Interviewer: A tryptophan stands out at this site, on one of the target's strands near a stretch of helix. The target is a HicB-like antitoxin of toxin-antitoxin system domain-containing protein, possibly just one domain of it, and the binder is a nanobody.

The target sequence is: MPHYLIEIFWSDEDDGYIATVPDLPGCSAWGKTQTEAAREIEPAMTAWIDACRKSGDPIPNPSTQARQAA

The starting nanobody, numbered sequentially along its chain, is: QVQLVESGGGLVQPGGRLRLSCAASGFDFRRTSFQWYRQSPGTERELVAAIAIAPRVTDYGDSVKGRFTISRDNAKTTVYLEMNSLKPEDTATYYCSALEGASFYWGRGTQVTVSS

Predicted complex (target, then binder):
């Protein structure tokens, strides 16, 4: 598993936390807590990448940077 | 059981527009993310657009940015791809896909042909 940036944020519309993976378009998961969203995104990333492997599509390299630490 | 059915494909002239629909059934739609892919014979499948569980999180392939728009309608459990300024290079079979939890699903595809 490449080391992808994961973003987690609150969504009023979804009444919960959304985890997204910017370098894996459409890869996202929902959780009622931040910890749950973080847990749910891992199998979602695996499924997203496995679809690429089954299709013979290239797996994206991590390219999205986190903010610099102060 | 889950099902993805694409529709709205067809023949269109260069510069034209088309809207694809992906009807999603059997999913927890508000907890499902969706993508559009396309493929021409003899080429690799290409990601066209993606929409996360949160509708405001979208992404597009470089070749379609500014021309295509992905959206979702929770009430109709349908995902759309609005395609404007179509070019012959957009000719392909367009596939809807869905990621729900740890499972990834494909639709059967709809043909888009851009030709004079």
């Amino acid at each position: 598993m490449p080391h992808y940036l994961i973003e987690i944020f609150w969504s009023d519309e979804d009444d919960g936390y959304i985890a997204t993976v910017p370098d894996l378009p459409g890869c996202s998961a929902w959780g009622k807590t931040q910890t749950e969203a973080a847990r749910e995104i891992e199998p979602a990333m695996t499924a997203w990448i496995d679809a690429c492997r089954k299709s013979g599509d290239p797996i994206p390299n991590p390219s999205t940077q986190a903010r610099q630490a102060a | 059981q889950v099902q993805l059915v694409e529709s709205g494909g067809g023949l269109v002239q260069p510069g034209g527009r088309l809207r694809l629909s992906c009807a999603a059934s059997g999913f927890d739609f508000r907890r499902t993310s969706f993508q559009w892919y396309r493929q021409s014979p003899g080429t690799e499948r290409e990601l066209v657009a993606a929409i996360a569980i949160a509708p405001r999180v979208t992404d597009y392939g470089d070749s379609v940015k500014g021309r295509f728009t992905i959206s979702r309608d929770n009430a109709k459990t349908t995902v759309y791809l609005e395609m404007n300024s179509l070019k012959p290079e957009d000719t392909a079979t367009y596939y809807c896909s869905a990621l729900e939890g740890a499972s990834f699903y494909w639709g059967r595809g709809t043909q888009v042909t851009v030709s004079s």

How do they meet?

Designer: That tryptophan, the target's Trp30, lies against Arg31 in the binder's CDR1. CDR2 covers the neighboring strands, and CDR3 reaches the helix. Every structure and outcome here is a prediction, with no affinity measurement behind it. Each variant is compared with the baseline, the best design so far.

Interviewer: Would swapping the baseline for a variant with arginine 56 to isoleucine and aspartate 59 to leucine improve our hit?

Designer: No, it's a large predicted setback. In the binder's CDR2, Arg56 has no lasting contact, while Asp59 rests against the target's Pro25. With both charges replaced by hydrophobic groups, no reliable complex emerges. I can't separate the mutations' effects.

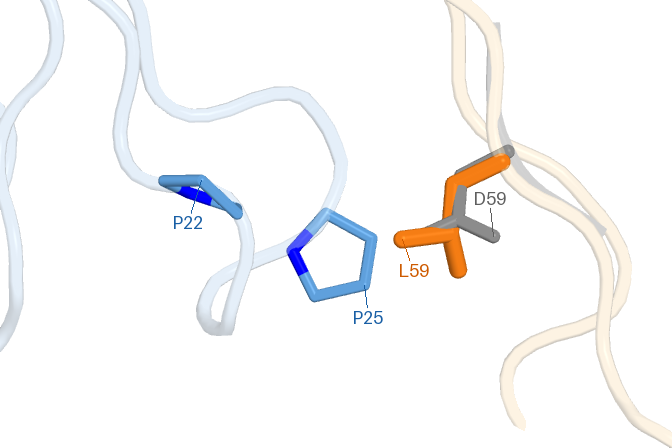
Aspartate 59 to leucine near the target's Pro22 and Pro25, with the old side chain gray, the new one orange and target residues blue. Throughout, dashed lines are the polar contacts of just the one model drawn; the description keeps to bonds found in a majority of the models.

Interviewer: True or false: with arginine 31 to glutamine, the binder no longer binds as well as the baseline.

Designer: True, it's predicted to bind far less well. The binder's Arg31 lies against the target's Trp30, and with glutamine the binding mode becomes uncertain. A shorter, neutral, polar side chain may be a poor partner for that broad aromatic ring.

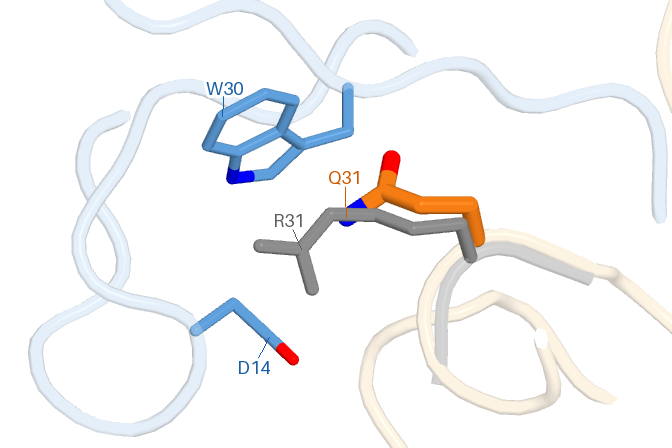
Arginine 31 to glutamine, overlaid on the earlier pose, with the target's Asp14 and Trp30.

Interviewer: Should I expect threonine 58 to isoleucine to leave binding intact, or change it?

Designer: Expect a change for the better, and this becomes the baseline. Neither residue at this CDR2 position keeps in contact with the target, but the binder's neighboring Val57 now meets the target's Thr20. Isoleucine favors extended backbones, so it may help indirectly by settling this stretch.

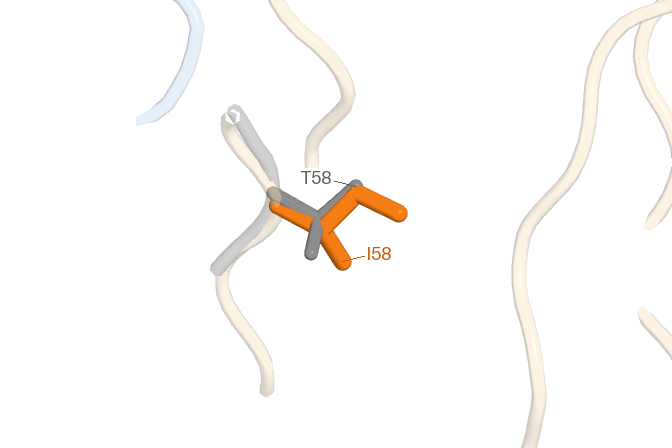
Threonine 58 to isoleucine, with no target residue close enough to draw.

Interviewer: Would leucine 99 to tryptophan, together with serine 103 to glycine, be a step backward?

Designer: Yes, predicted binding worsens sharply. In CDR3, Leu99 nestles against the target's Cys27 and Ala44, while Ser103 grazes its Ala47. The variant has no convincing placement. Tryptophan could crowd the leucine's space, or glycine could loosen the loop.

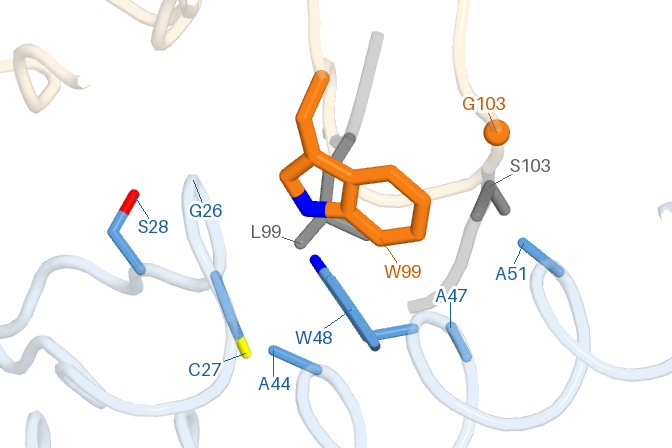
Leucine 99 to tryptophan and serine 103 to glycine, with target residues including Cys27, Ala44, Ala47 and Trp48.

Interviewer: Would trading the baseline for the glycine 101 to valine variant be an improvement?

Designer: No, the prediction is a major setback. The binder's Gly101 skims the target's Ala44, and valine only brushes that residue and Glu40. The binder's Gln35 gains contact with the target's Gly26, while its Ala54 loses the target's Phe9. Those shifts hardly explain the drop. Perhaps CDR3 needs glycine's backbone freedom.

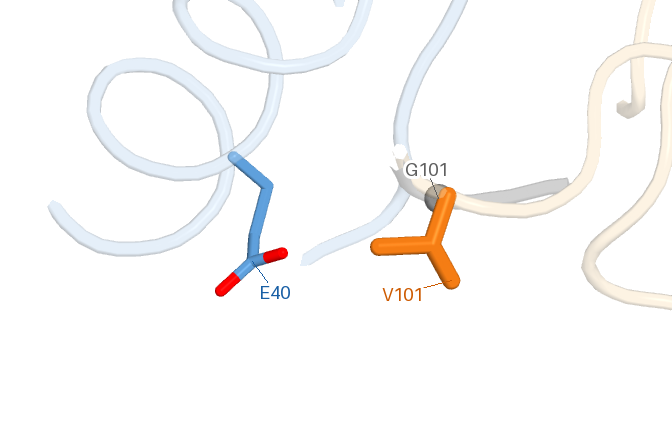
Glycine 101 to valine beside the target's Glu40.

Interviewer: True or false: alanine 54 to aspartate leaves the binder weaker than the baseline.

Designer: False, it's predicted to bind better, and we carry it forward. In CDR2, Ala54 touches the target's Phe9 and Ile18. Aspartate keeps only Phe9 and sits near the target's Asp14, which should repel it. However, the binder's Arg31 gains a salt bridge to Asp14, and its Gln35 settles against the target's Gly26, hydrogen bonding to the backbone. Those gains may outweigh the repulsion.

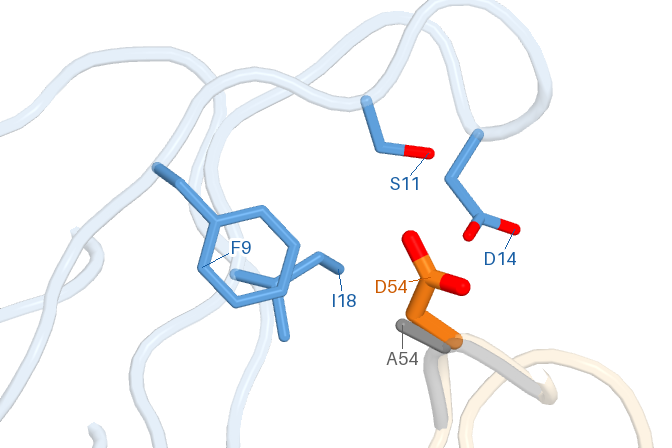
Alanine 54 to aspartate among the target's Phe9, Ser11, Asp14 and Ile18.

Interviewer: Should I expect glutamine 35 to lysine to preserve binding, or alter it?

Designer: Alter it, much for the worse, in the prediction. The binder's Gln35 makes that hydrogen bond to the target's Gly26, and with lysine no dependable arrangement appears. The spot probably suits a neutral amide better than a longer side chain whose charge needs water or a partner.

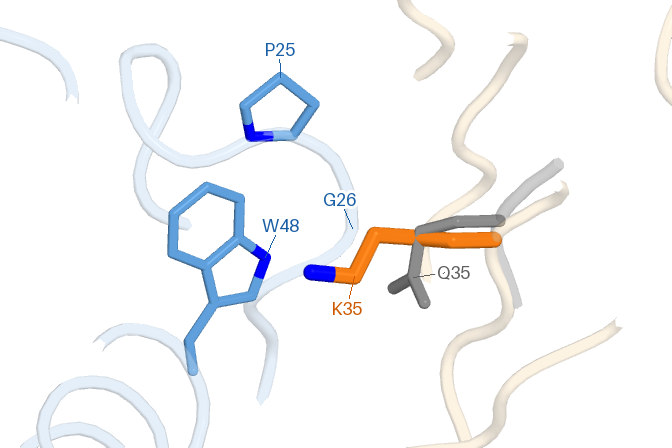
Glutamine 35 to lysine near the target's Pro25, Gly26 and Trp48.

Interviewer: Would serine 33 to threonine plus valine 57 to aspartate set this binder back?

Designer: Yes, modelled binding falls a long way. The binder's Ser33 hydrogen bonds to the target's Gly26 backbone and Ser28, and its Val57 lies against the target's Phe9 and Thr20. The variant can't be placed with confidence. Threonine adds a branch in close quarters, and aspartate puts charge on a largely nonpolar patch, so either could be responsible.

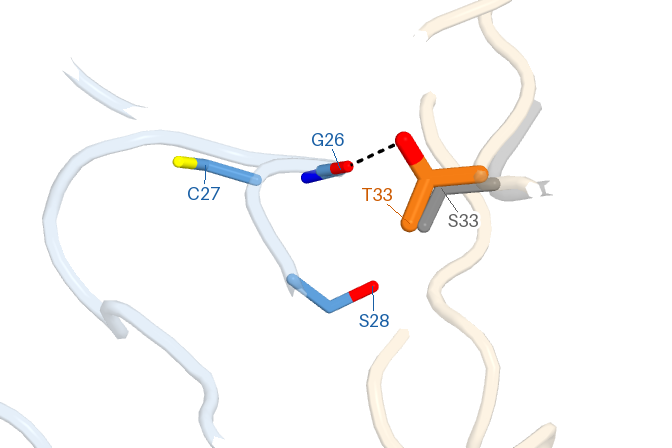
Serine 33 to threonine beside the target's Gly26, Cys27 and Ser28.

Interviewer: Would replacing the baseline with the arginine 56 to tyrosine variant improve our hit?

Designer: No, it's a predicted setback. In this baseline, the binder's Arg56 lightly touches the target's Phe9 and Trp10. Tyrosine finds no regular partner, although the binder's Pro55 moves against the target's Glu13. Losing a positive charge near an acidic patch may matter more than those faint contacts.

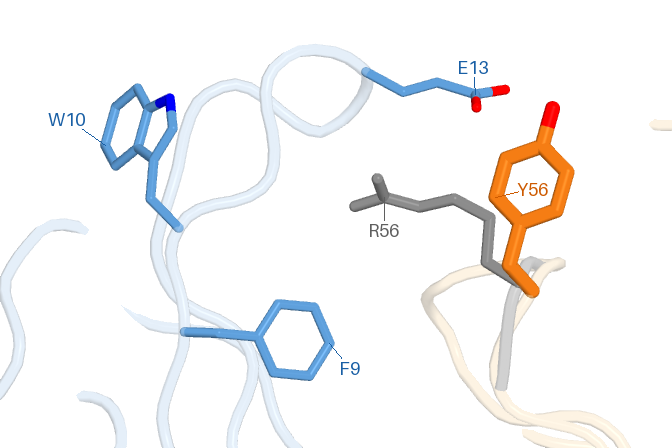
Arginine 56 to tyrosine near the target's Phe9, Trp10 and Glu13.

Interviewer: True or false: with arginine 30 to lysine, binding no longer matches the baseline.

Designer: False, it's predicted to bind about as well, and we keep arginine. The binder's Arg30 hydrogen bonds to the target's Glu13 backbone and forms a salt bridge with its Asp14. Lysine only grazes both. Those particular bonds seem dispensable, perhaps because a nearby positive charge is enough.

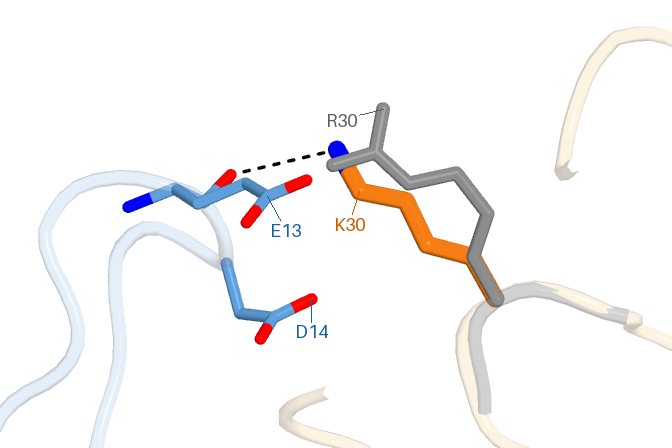
Arginine 30 to lysine with the target's Glu13 and Asp14.

Interviewer: Should I expect glutamine 35 to tyrosine, with leucine 99 to isoleucine, to leave binding intact?

Designer: No, expect a change greatly for the worse. The binder's Gln35 holds the target's Gly26, and its Leu99 fits against Cys27 and Ala44. With both replaced, no trustworthy complex forms. A bulky ring or a shifted branch could spoil the fit, and this pair can't tell us which.

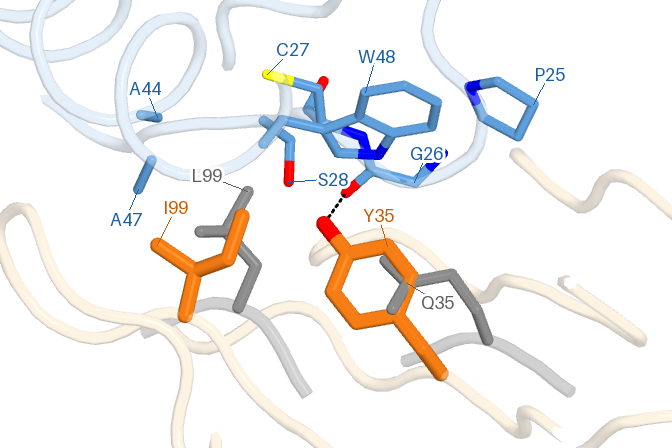
Leucine 99 to isoleucine and glutamine 35 to tyrosine, with target residues including Gly26, Cys27, Ala44 and Trp48.

Interviewer: Would serine 33 to leucine be a step backward?

Designer: Yes, a big one in the prediction. The binder's Ser33 bonds to the target's Gly26 and Ser28, whereas the leucine variant finds no clear way to sit. Leucine's side chain can't hydrogen bond, so it probably leaves polar groups there covered but unpartnered.

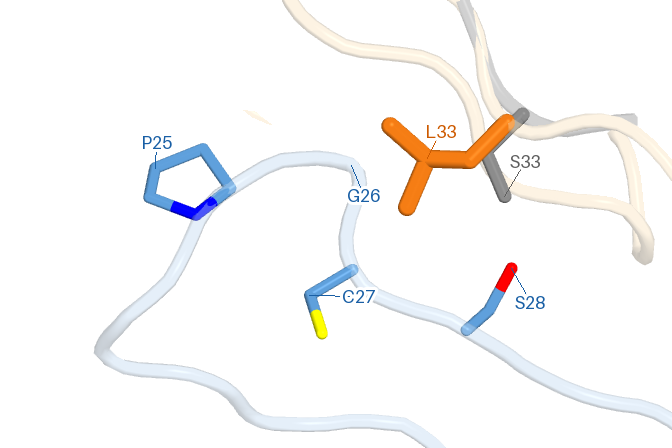
Serine 33 to leucine, overlaid on the earlier pose, with the target's Pro25, Gly26, Cys27 and Ser28.

Interviewer: Would switching to the serine 103 to tyrosine variant give us a better hit?

Designer: No, it's predicted to be a lateral change, so serine stays. Both residues just skim the target's Ala47. This CDR3 position seems to lie at the rim, where a ring has room but little to grip.

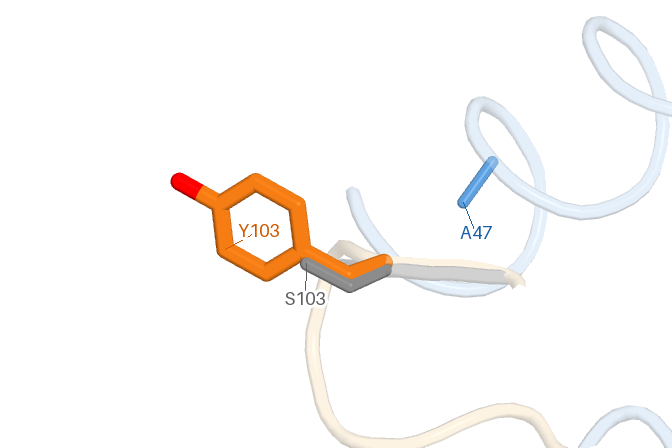
Serine 103 to tyrosine beside the target's Ala47.

Interviewer: True or false: leucine 99 to phenylalanine makes the binder weaker than the baseline.

Designer: True, predicted binding is far poorer. Leucine's fit against the target's Cys27 and Ala44 gives way to an unresolved binding mode. This mutation stands alone and keeps the position hydrophobic, so shape probably matters. That would also fit the variants containing tryptophan and isoleucine here.

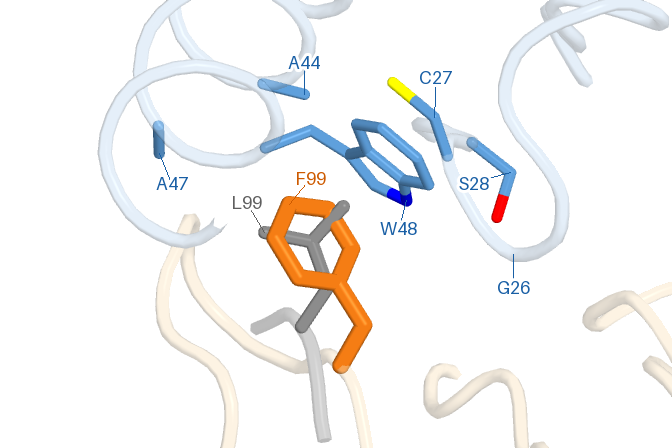
Leucine 99 to phenylalanine among target residues including Cys27, Ala44 and Trp48.

Interviewer: Should I expect serine 33 to asparagine and proline 55 to serine to leave binding intact, or change it?

Designer: Change it for the better, the prediction says, and both enter the baseline. The binder's Asn33 gives up serine's hydrogen bond to the target's Gly26 but still touches it, and bonds to both the backbone and side chain of Ser28. The binder's Pro55 only grazes the target's Glu13, whereas serine hydrogen bonds to it through both its hydroxyl and its backbone, an option proline's ring restricts. The binder's Asp54 also gains a bond to the target's Ser11, while its Ile53 loses packing against Ser28. The richer polar network plausibly explains the gain, but neither mutation can take sole credit.

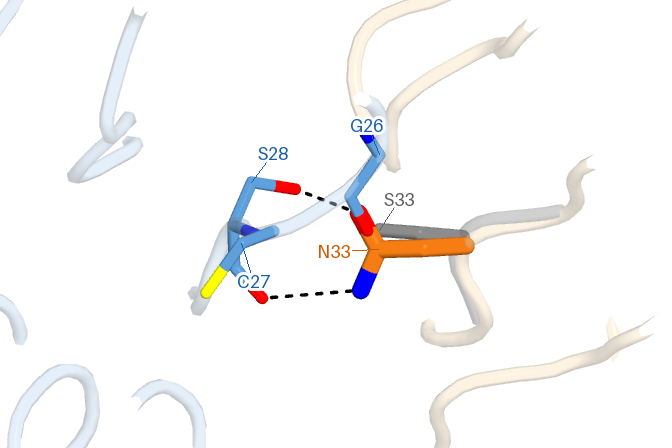
Serine 33 to asparagine with the target's Gly26, Cys27 and Ser28.

Interviewer: Would glycine 101 to glutamate be a step backward?

Designer: Yes, predicted binding worsens. Like glycine, glutamate makes only glancing contact with the target's Ala44, so the contacts don't explain it. Since valine also hurts, I suspect this CDR3 position does best without a side chain.

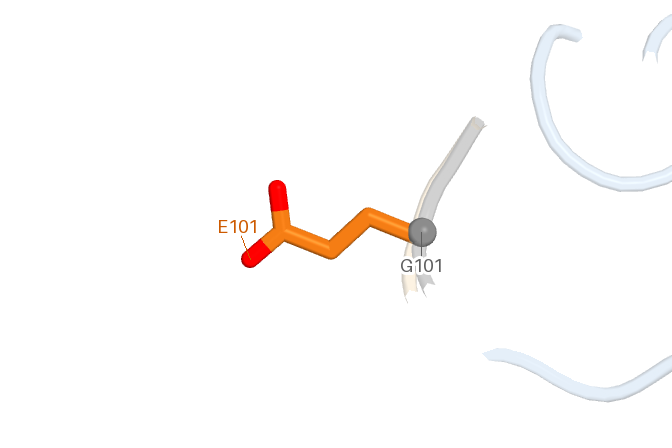
Glycine 101 to glutamate, with no target residue near enough to show.

Interviewer: Would swapping the baseline for the arginine 31 to methionine variant improve our hit?

Designer: No, the predicted change is lateral, and arginine stays. Methionine keeps arginine's contact with the target's Trp30 and also touches its Asp14. Positive charge therefore seems optional. Given glutamine's result, what probably counts is a long side chain with enough nonpolar surface to cover the ring.

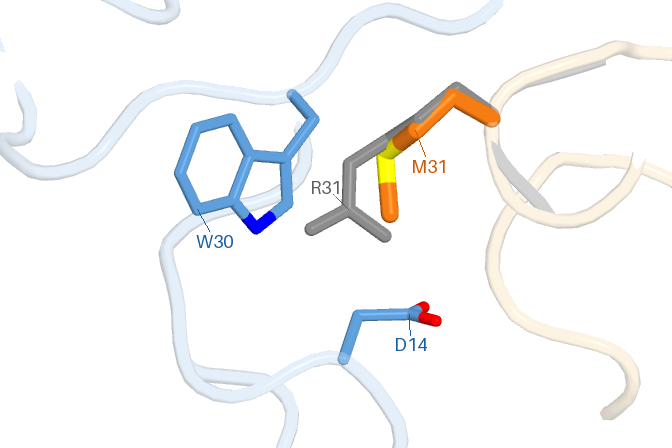
Arginine 31 to methionine with the target's Asp14 and Trp30.

Interviewer: Which design comes out best overall?

Designer: The one combining threonine 58 to isoleucine, alanine 54 to aspartate, serine 33 to asparagine and proline 55 to serine. It's predicted to bind far better than the start, with a confidently modelled interface.

Its sequence is: QVQLVESGGGLVQPGGRLRLSCAASGFDFRRTNFQWYRQSPGTERELVAAIAIDSRVIDYGDSVKGRFTISRDNAKTTVYLEMNSLKPEDTATYYCSALEGASFYWGRGTQVTVSS

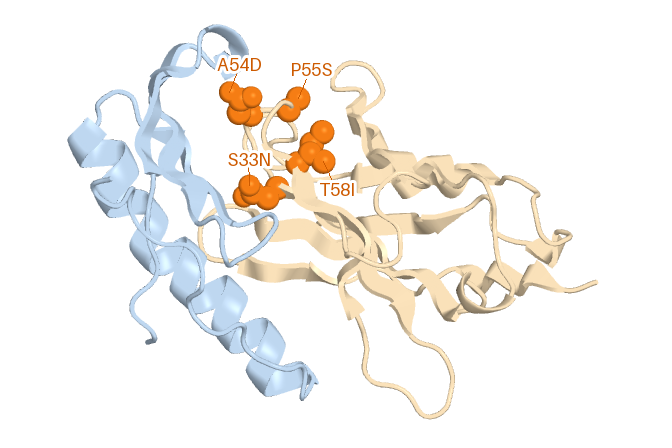
The whole final complex, with the target pale blue, the binder pale orange and side chains that differ from the start as orange spheres.

Interviewer: What does this target want from a binder?

Designer: The predictions favor compact polar side chains facing the target's Gly26 and Ser28, with asparagine or serine at binder position 33 and glutamine at 35. They favor leucine at 99 against the target's Cys27, Ala44 and Trp48, and arginine or methionine at 31 over its Trp30.

In CDR2, they favor Asp54 and Ser55 bonding to the target's Ser11 and Glu13, with Arg56 retained and Ile58 in support. The binder's Ile53 and Val57 cover the strands, its Leu47, Ala50 and Asp59 meet the target's Pro25, and its Ala102 and Phe104 rest on the helix, though none of these is tested alone.

Binder positions 30 and 103 appear to allow some latitude. The predictions argue against glutamine at 31, leucine at 33, lysine at 35, tyrosine at 56, an aromatic ring at 99, and valine or glutamate in place of Gly101.